# Shaping an antibody interface on a YokE-like PH domain

An alanine in a loop of small residues marked one side of the site on the target, a YokE-like PH domain-containing protein. Nearby lay strands carrying a tyrosine and several charged side chains, and a helix bearing a phenylalanine. The binder was an antibody Fv, numbered sequentially along each chain. All structures were modelled, and every binding outcome was a prediction drawn from them rather than a measurement.

Target sequence: MAQLEANLQGDFDEILRELDQTIVNGSASAAIEGESDFYLGDCVCAVRVYERYSMVGGNRLSLSLTLLQAGSQIKLSAITAGGSQAMFFKLNTFGEESFLDVIRATVQKYQV

Starting design: VH: EVQLVQSGAEVKKPGASVKVSCKASGYITTGSLIYWVRQAPGQGLEWIGEIGLKFGITNFNEKFKSRATLTVDTSTSTAYLELSSLRSEDTAVYYCARMDSDIYWGQGTLVTVSS VL: DIQMTQSPSSLSASVGDRVTITCKASQNVKKFLAWFQQKPGKAPKGLIRSANVLQSGVPSRFSGSGSGTDFTLTISSLQPEDFATYYCQQLEDLPWTFGQGTKVEIK

Predicted structure:
């Protein structure tokens, strides 16, 4: 499991759209598998779950993306999980970090 | 731009082995892989196995696992399929395909197995 | 192994027609399906990945839809260069199995 958290600034919808496009266009095996949007008070939260193939263990990894806006503040949480822990545990962790690497440039673009 | 260039056609006798090369160009990531597919004359497509371009991790279709060997030379970005104990039903065009942001295919290598 | 069944096995259509090809998986493959075009004597060419994402350089008349077990490739206005055999491939679980192909002939 690998994790990335960041504080962002900019337009919430634009950031979400760019993150989505970066993930889906980053690999022929990547796709969105779930999405949820909700509002609570003046906060908006978007959850996106993506999957892509990892040849380690011959299975799929997931990336859970959460983007939260509260007033002018935007916070990102990205968590990757999956892969076989019974086979080449170090390589599974590397695959999860590689999946997170897809979004790092975009996160840096908007990061405060 | 991604290009995959395969070695030339081969003619083999039953019981021999063949080794087909697939040279990849362009940027290679930790998720980059080559997979191999064959197509017998007039037939559909059959997946043989795959290999990661950076670390050489392999996965196989169980049908071919006992006879197929996949290797990679990371210095030249070249993947190899070796198929042993050839039979006439192994006559096919052998393709490599690269899975990155899109899926790209090599031009194919005809392997003919005849006595 | 996940079996992929295409229909029809062949079809004939005129230039300008809307053409629809279906692919059915024996079990849930989510959105992990690709479409390829193969012309006689040529290597396959990638068209669609992840069920509905058009590959770079592919004309916009091609589109894909579906998820789970039922998938569709659509050519909105058939062109003479679209005469080919079309294959689907599932990318959910090993081995990466293909459909049997659909041959599209121009009347």
């Amino acid at each position: 499991m690998a994790q990335l958290e960041a504080n962002l600034q900019g337009d919430f919808d634009e950031i979400l759209r760019e993150l989505d496009q970066t993930i889906v266009n980053g690999s022929a095996s990547a796709a969105i598998e779930g999405e949820s949007d909700f509002y609570l008070g003046d906060c908006v939260c978007a959850v996106r779950v993506y999957e892509r193939y990892s040849m380690v263990g011959g299975n799929r990894l997931s990336l859970s993306l959460t983007l939260l806006q509260a007033g002018s503040q935007i916070k990102l949480s990205a968590i990757t999980a999956g892969g076989s822990q019974a086979m080449f545990f170090k390589l599974n962790t590397f695959g999860e970090e590689s999946f997170l690497d897809v979004i790092r440039a975009t996160v840096q673009k908007y990061q405060v | 731009e991604v290009q995959l260039v395969q070695s030339g056609a081969e003619v083999k006798k039953p019981g021999a082995s063949v080794k087909v090369s697939c040279k990849a160009s362009g940027y290679i990531t930790t998720g980059s892989l080559i997979y191999w597919v064959r197509q017998a004359p007039g037939q559909g497509l059959e997946w043989i196995g795959e290999i990661g371009l950076k670390f050489g991790i392999t996965n196989f279709n169980e049908k071919f696992k006992s006879r197929a060997t996949l290797t990679v030379d990371t210095s030249t970005s070249t993947a190899y399929l070796e198929l042993s104990s050839l039979r006439s039903e192994d006559t096919a065009v052998y393709y490599c395909a690269r899975m990155d942001s899109d899926i790209y295919w090599g031009q194919g290598t005809l392997v003919t197995v005849s006595s | 192994d996940i079996q992929m069944t295409q229909s029809p096995s062949s079809l004939s259509a005129s230039v300008g027609d809307r053409v629809t090809i279906t692919c059915k998986a024996s079990q849930n493959v989510k959105k992990f399906l690709a479409w390829f075009q193969q012309k006689p004597g040529k290597a396959p060419k990638g068209l669609i990945r992840s069920a509905n994402v058009l590959q770079s350089g592919v004309p916009s008349r091609f589109s894909g839809s579906g998820s789970g077990t039922d998938f569709t490739l659509t050519i909105s206005s058939l062109q003479p260069e679209d005469f080919a055999t079309y294959y689907c491939q599932q990318l959910e679980d090993l081995p990466w199995t293909f459909g049997q192909g659909t041959k599209v002939e121009i009347k």

Each candidate was built on, and compared with, the baseline, meaning the best design up to that point.

## The light chain along the target's loop and strands

The first candidate had leucine in place of heavy Gly31, isoleucine in place of light Ser50 and proline in place of light Leu94. Its predicted grip loosened greatly, and no reliable pose emerged. Light Ser50 had hydrogen-bonded to the backbone of target Ala28 and Ala30, which an isoleucine side chain cannot do, though the other substitutions may also have contributed.

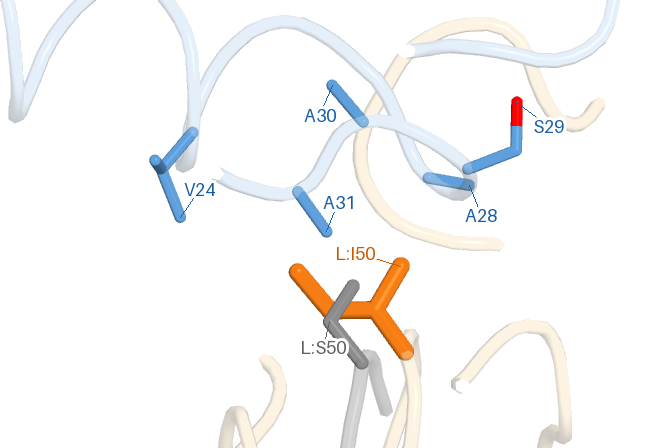
Isoleucine (orange) in place of light Ser50 (gray), with target Val24 and Ala28 to Ala31 (blue). Throughout, dashed lines are the polar contacts of just the one model drawn; the text follows the consensus of the predictions, so the two can differ.

For serine in place of heavy Asp100, glutamine in place of light Lys31 and lysine in place of light Arg49, predicted binding was much lower. The framework arginine had hydrogen-bonded to target Asn25 and the backbone of Val24 and Ser27. Lysine kept the charge but lacked the broad guanidinium group, one possible reason the complex could not be confidently modelled.

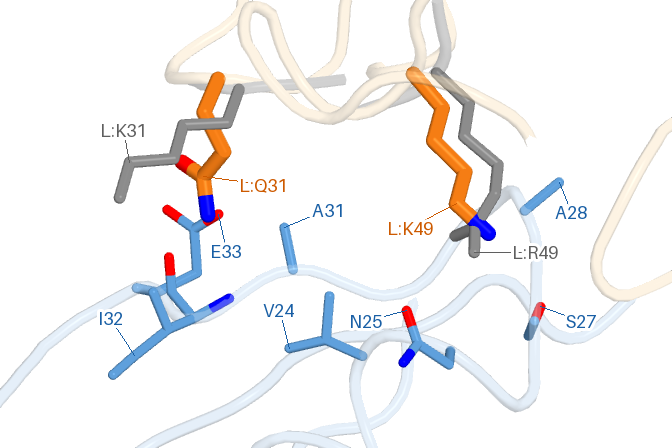
Lysine in place of light Arg49 and glutamine in place of light Lys31, overlaid on the baseline pose near target Asn25, Ala28 and Glu33.

Lysine in place of heavy Phe55, glutamine in place of light Arg49 and isoleucine in place of light Leu94 came next: modelled binding deteriorated sharply. The pose was uncertain. Besides removing the arginine, this candidate put a charge where heavy Phe55 had rested against target Phe94, and either change could have been costly.

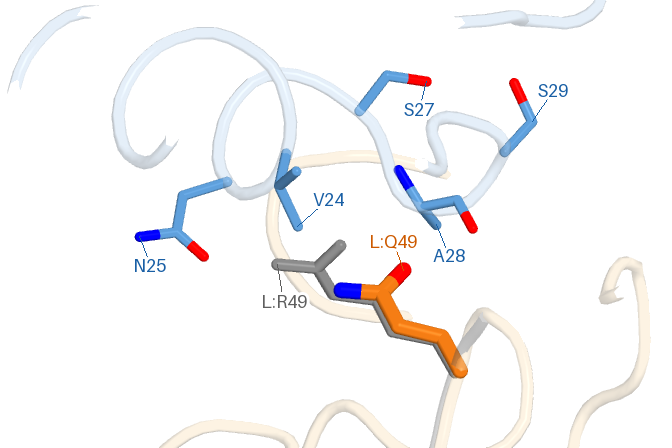
Glutamine in place of light Arg49, overlaid on the baseline pose near target Val24, Asn25 and Ser27.

With asparagine alone in place of light Lys30, the predicted grip loosened greatly, leaving no dependable pose. The lysine had lain against target Glu33 and formed a salt bridge with Glu51. This acidic patch seemed to need a long, positive side chain, and asparagine is short and neutral.

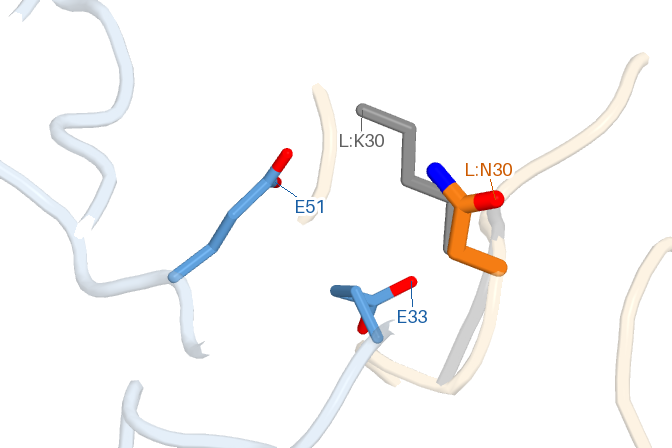
Asparagine in place of light Lys30, overlaid on the baseline pose beside target Glu33 and Glu51.

For valine in place of heavy Gly52, glutamine in place of light Phe32 and methionine in place of light Arg49, computed binding was far lower. The light Phe32 ring had covered target Ser29 to Ala31, Glu33, Glu51 and Arg60. Losing that flat surface along with the arginine's hydrogen bonds plausibly explained why no convincing pose was found.

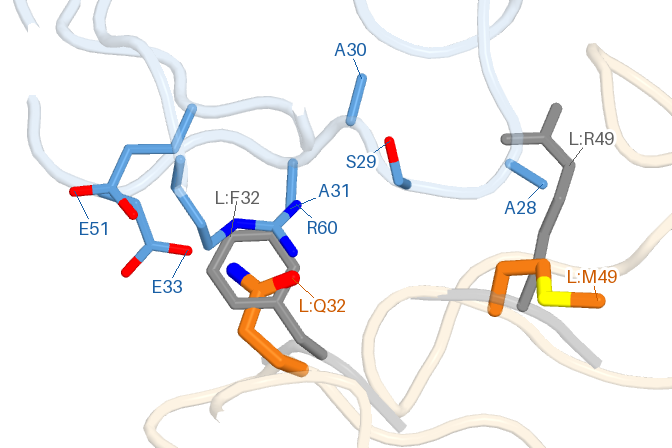
Glutamine in place of light Phe32 and methionine in place of light Arg49, overlaid on the baseline pose near target Ala28 to Ala31, Glu51 and Arg60.

## The patch around target Tyr53 and Met55

The next candidate combined isoleucine in place of heavy Leu33, tyrosine in place of heavy Ile57 and lysine in place of light Phe32: predicted binding deteriorated. Heavy Leu33 had packed against target Tyr53 and Met55, and heavy Ile57 against Met55 and Val56. With several packing surfaces altered and no trustworthy pose, the cause stayed open.

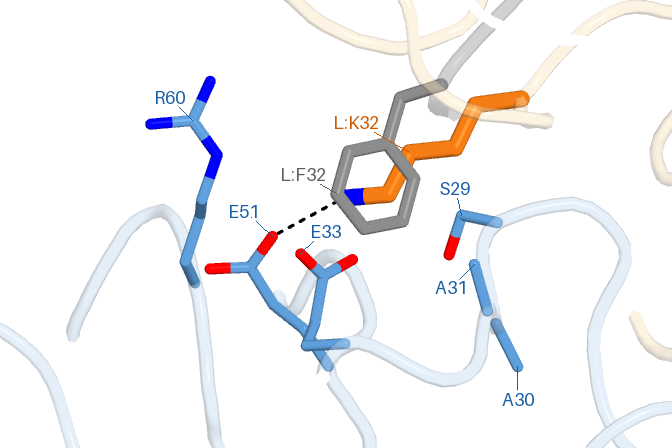
Lysine in place of light Phe32, with target Ser29 to Ala31, Glu33, Glu51 and Arg60.

With only isoleucine in place of heavy Leu33, the modelled grip also loosened, and the pose was again unresolved. Isoleucine is as hydrophobic as leucine but branches closer to the backbone, so shape probably mattered against target Tyr53 and Met55.

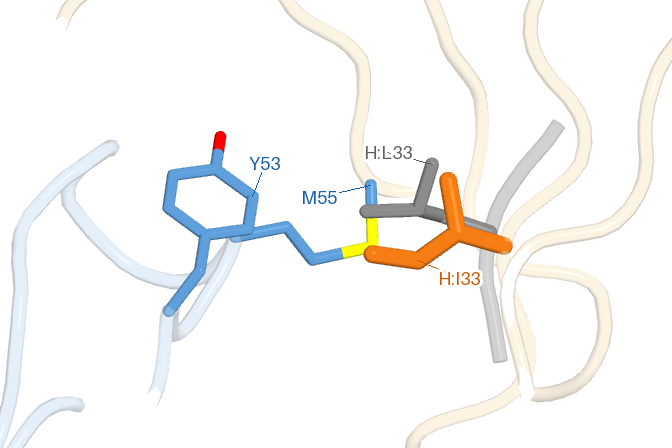
Isoleucine in place of heavy Leu33, beside target Tyr53 and Met55.

For phenylalanine in place of heavy Leu33, glycine in place of heavy Ser101 and leucine in place of light Glu92, predicted binding was higher. The phenylalanine kept the packing on target Tyr53 and Met55. The glycine retained a backbone hydrogen bond to target Ala28 and added one to Gly26, while heavy Met99 replaced heavy Asp100 as a backbone partner of Ala28. Light Leu92 removed a negative charge near target Glu51, and its backbone bonded to Arg60. No substitution could be credited alone, and all three entered the baseline.

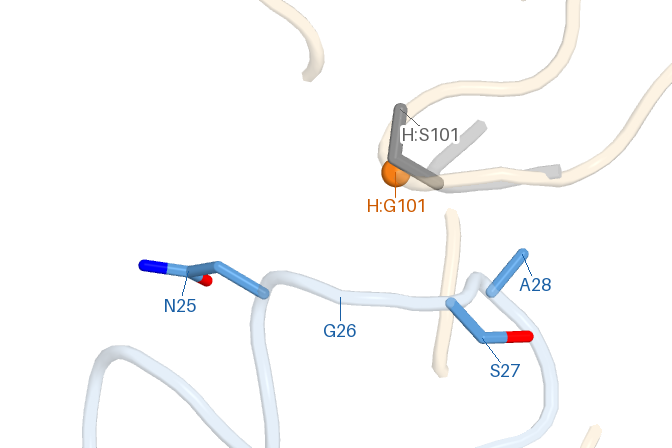
Glycine in place of heavy Ser101, beside target Asn25 to Ala28.

## The heavy chain near the target's helix

Leucine in place of heavy Phe55 followed: predicted binding improved, and the substitution was carried forward. Leucine still packed against target Phe94, and elsewhere light Leu92 settled against target Arg60. An aromatic ring was apparently unnecessary here, and the smaller side chain may have let the Fv seat better.

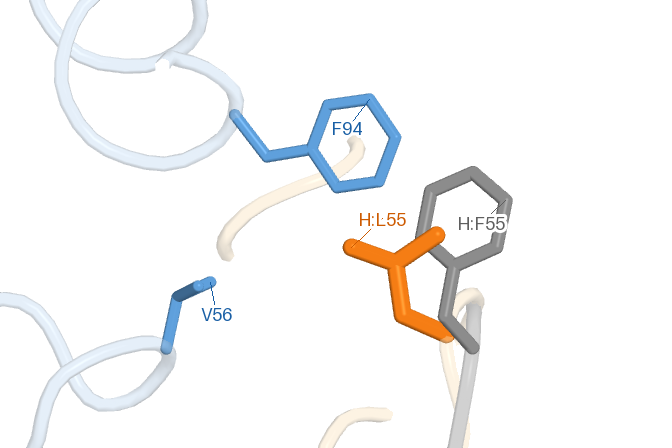
Leucine in place of heavy Phe55, with target Val56 and Phe94.

With arginine in place of heavy Thr29, the expected grip loosened greatly. The threonine had made no stable contact, whereas the arginine hydrogen-bonded to the backbone of target Gly26, and light Ser50 regained a bond to target Ala30. These added contacts did not explain the decline.

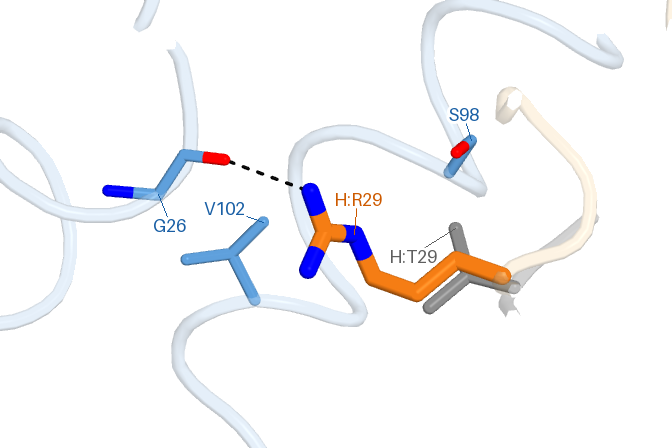
Arginine in place of heavy Thr29, with target Gly26, Ser98 and Val102.

For phenylalanine in place of heavy Glu50, valine in place of light Lys31 and isoleucine in place of light Ser50, predicted binding was much lower, with no credible pose. The light residues had only grazed the target in this baseline. Heavy Glu50 had hydrogen-bonded to target Tyr53, so replacing it with a bulky, nonpolar ring was a plausible cause.

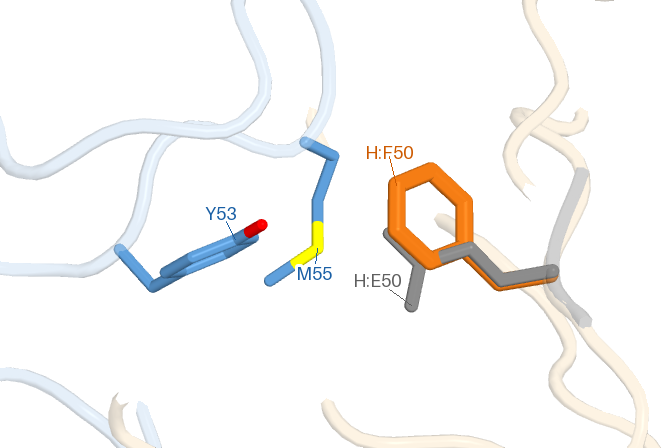
Phenylalanine in place of heavy Glu50, beside target Tyr53 and Met55.

Another candidate carried arginine in place of heavy Thr29, asparagine in place of heavy Thr30 and aspartate in place of heavy Gly31: computed binding improved. Heavy Asp31 formed a salt bridge with target Arg52 and packed on Ser98, where the glycine had offered a backbone hydrogen bond. Heavy Asn30 lay against target Phe94. Heavy Arg29 again reached target Gly26 but sat close to Arg52. Since the arginine alone had been unfavorable, its new neighbors evidently mattered, perhaps because the aspartate offset the adjacent positive charges. All three joined the baseline.

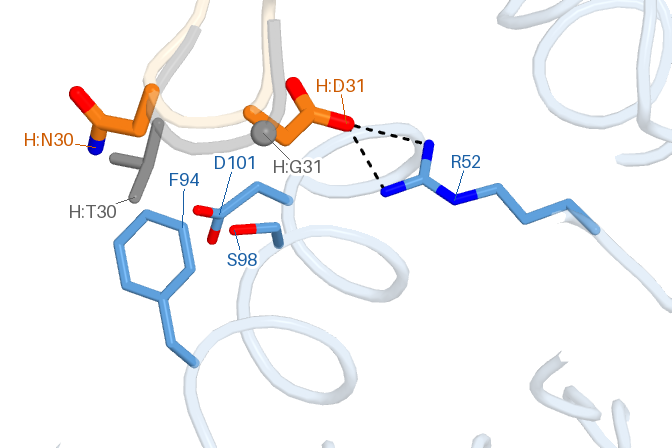
Aspartate in place of heavy Gly31 and asparagine in place of heavy Thr30, with target Arg52, Phe94, Ser98 and Asp101.

With asparagine in place of heavy Asp31, glutamate in place of light Leu92 and asparagine in place of light Leu94, the predicted grip loosened greatly. No reliable pose remained. The substitutions removed the charge paired with target Arg52, restored an acid near Glu51 and made a residue packing on Tyr53 polar, any of which could have hurt.

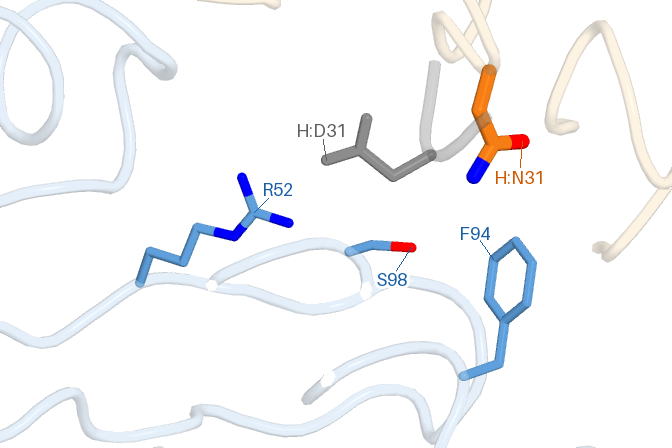
Asparagine in place of heavy Asp31, overlaid on the baseline pose near target Arg52, Phe94 and Ser98.

## Polar contacts across both chains

For glycine in place of heavy Asp31, valine in place of heavy Asn59 and leucine in place of light Arg49, modelled binding was far lower and the pose indeterminate. The new side chains could supply neither the salt bridge to target Arg52, heavy Asn59's hydrogen bonds to target Tyr53 and Met55, nor light Arg49's to target Val24 and Asn25.

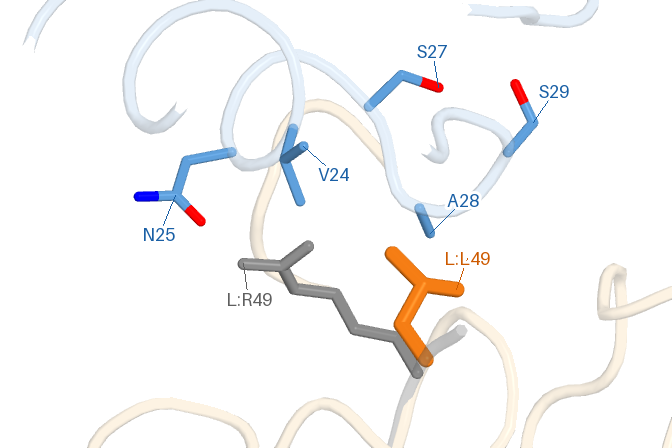
Leucine in place of light Arg49, overlaid on the baseline pose near target Val24, Asn25 and Ala28.

Glutamine in place of heavy Glu50, tyrosine in place of light Phe32 and glutamate in place of light Asp93 were combined: predicted binding deteriorated. The glutamine still bonded to target Tyr53 but no longer packed on it. The tyrosine gained a hydrogen bond to target Glu33 and lost contact with Glu51, while light position 93 made no lasting contact. Heavy Asn59 lost its hydrogen bonds, suggesting that these conservative changes had disturbed the fit.

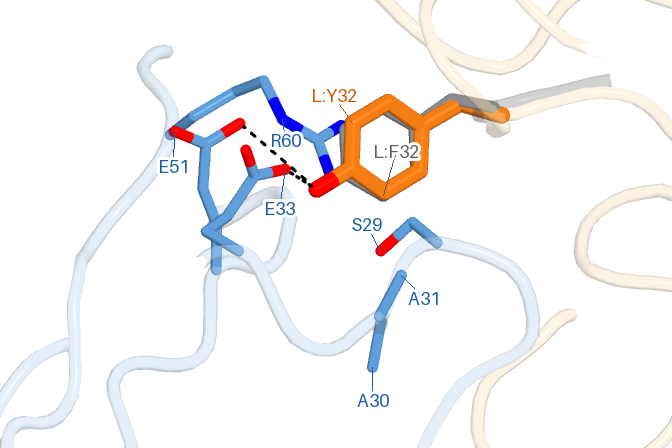
Tyrosine in place of light Phe32, with target Ser29 to Ala31, Glu33, Glu51 and Arg60.

With methionine in place of heavy Asn30, isoleucine in place of heavy Glu50 and phenylalanine in place of heavy Leu55, the computed grip loosened greatly, and no pose was convincing. Both residues touching target Phe94 grew larger, and isoleucine could not hydrogen-bond to target Tyr53. Crowding or the missing bond might have been responsible.

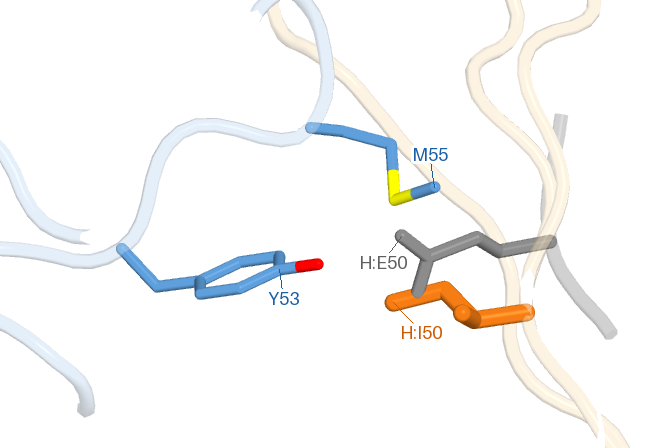
Isoleucine in place of heavy Glu50, beside target Tyr53 and Met55.

For threonine in place of heavy Arg29, asparagine in place of heavy Asp31 and phenylalanine in place of light Trp96, predicted binding was much lower. The threonine lost the bond to target Gly26, while the phenylalanine still packed on target Tyr53. The asparagine hydrogen-bonded to the backbone of target Tyr53 and Met55 but could form no salt bridge with Arg52, hinting that neutral bonds were a poor substitute for the charge.

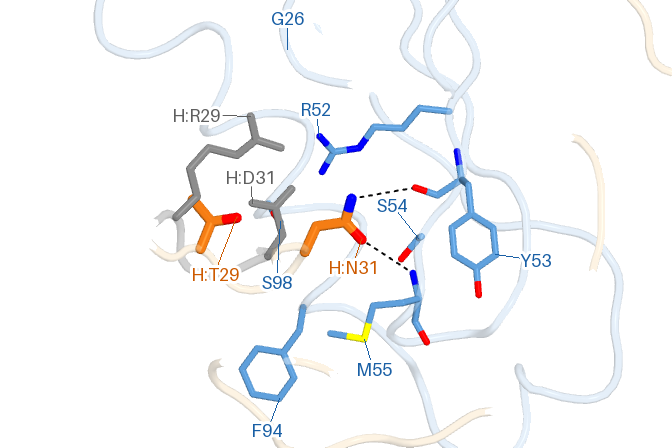
Asparagine in place of heavy Asp31 and threonine in place of heavy Arg29, with target Gly26, Arg52, Tyr53, Met55 and Ser98.

Valine was then put in place of heavy Gly101: predicted binding deteriorated sharply. The backbone bond to target Ala28 survived, but that to Gly26 vanished, as it had been absent with serine. Heavy Met99 lost its bonds to target Ser27 and Ala28, although heavy Asp100 regained one to Ala28. A side chain here probably hindered the close approach of the two backbones.

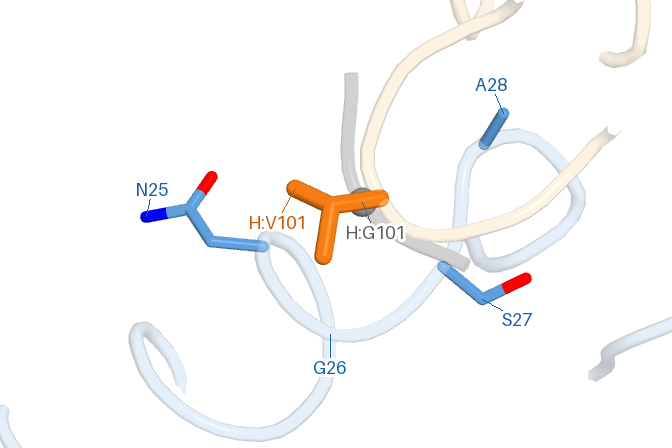
Valine in place of heavy Gly101, beside target Asn25 to Ala28.

## The interface as a whole

The best design was the baseline carrying heavy Arg29, Asn30, Asp31, Phe33, Leu55 and Gly101 with light Leu92. It was predicted to bind far better than the starting design, through a confidently modelled interface.

Final design: VH: EVQLVQSGAEVKKPGASVKVSCKASGYIRNDSFIYWVRQAPGQGLEWIGEIGLKLGITNFNEKFKSRATLTVDTSTSTAYLELSSLRSEDTAVYYCARMDGDIYWGQGTLVTVSS VL: DIQMTQSPSSLSASVGDRVTITCKASQNVKKFLAWFQQKPGKAPKGLIRSANVLQSGVPSRFSGSGSGTDFTLTISSLQPEDFATYYCQQLLDLPWTFGQGTKVEIK

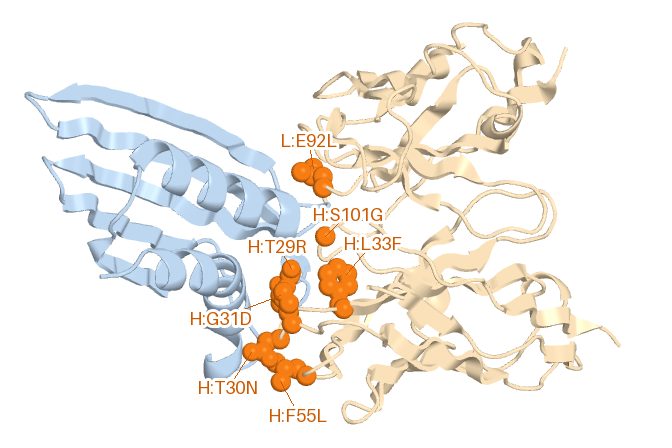
The whole final complex, with the target pale blue, the binder pale orange and side chains that differ from the start as orange spheres.

At the target's loop around Ala28, the predictions favored close backbone pairing, with glycine at heavy 101 and hydrogen bonding from light Arg49 and Ser50. Around target Tyr53 and Met55, they favored phenylalanine at heavy 33 alongside polar heavy Glu50 and Asn59. Leucine at heavy 55 suited target Phe94, and light Phe32 covered the surface between the loop and strands. Favored charges were complementary: light Lys30 faced target Glu33 and Glu51, heavy Asp31 faced target Arg52, and light 92 was neutral.

Single substitutions argued against isoleucine at heavy 33, valine at heavy 101, asparagine at light 30 and arginine at heavy 29 without its accompanying changes. Every candidate that replaced light Arg49, light Phe32, heavy Glu50 or heavy Asp31 also fared worse, but always with other substitutions, so the predictions favored keeping these residues with less certainty.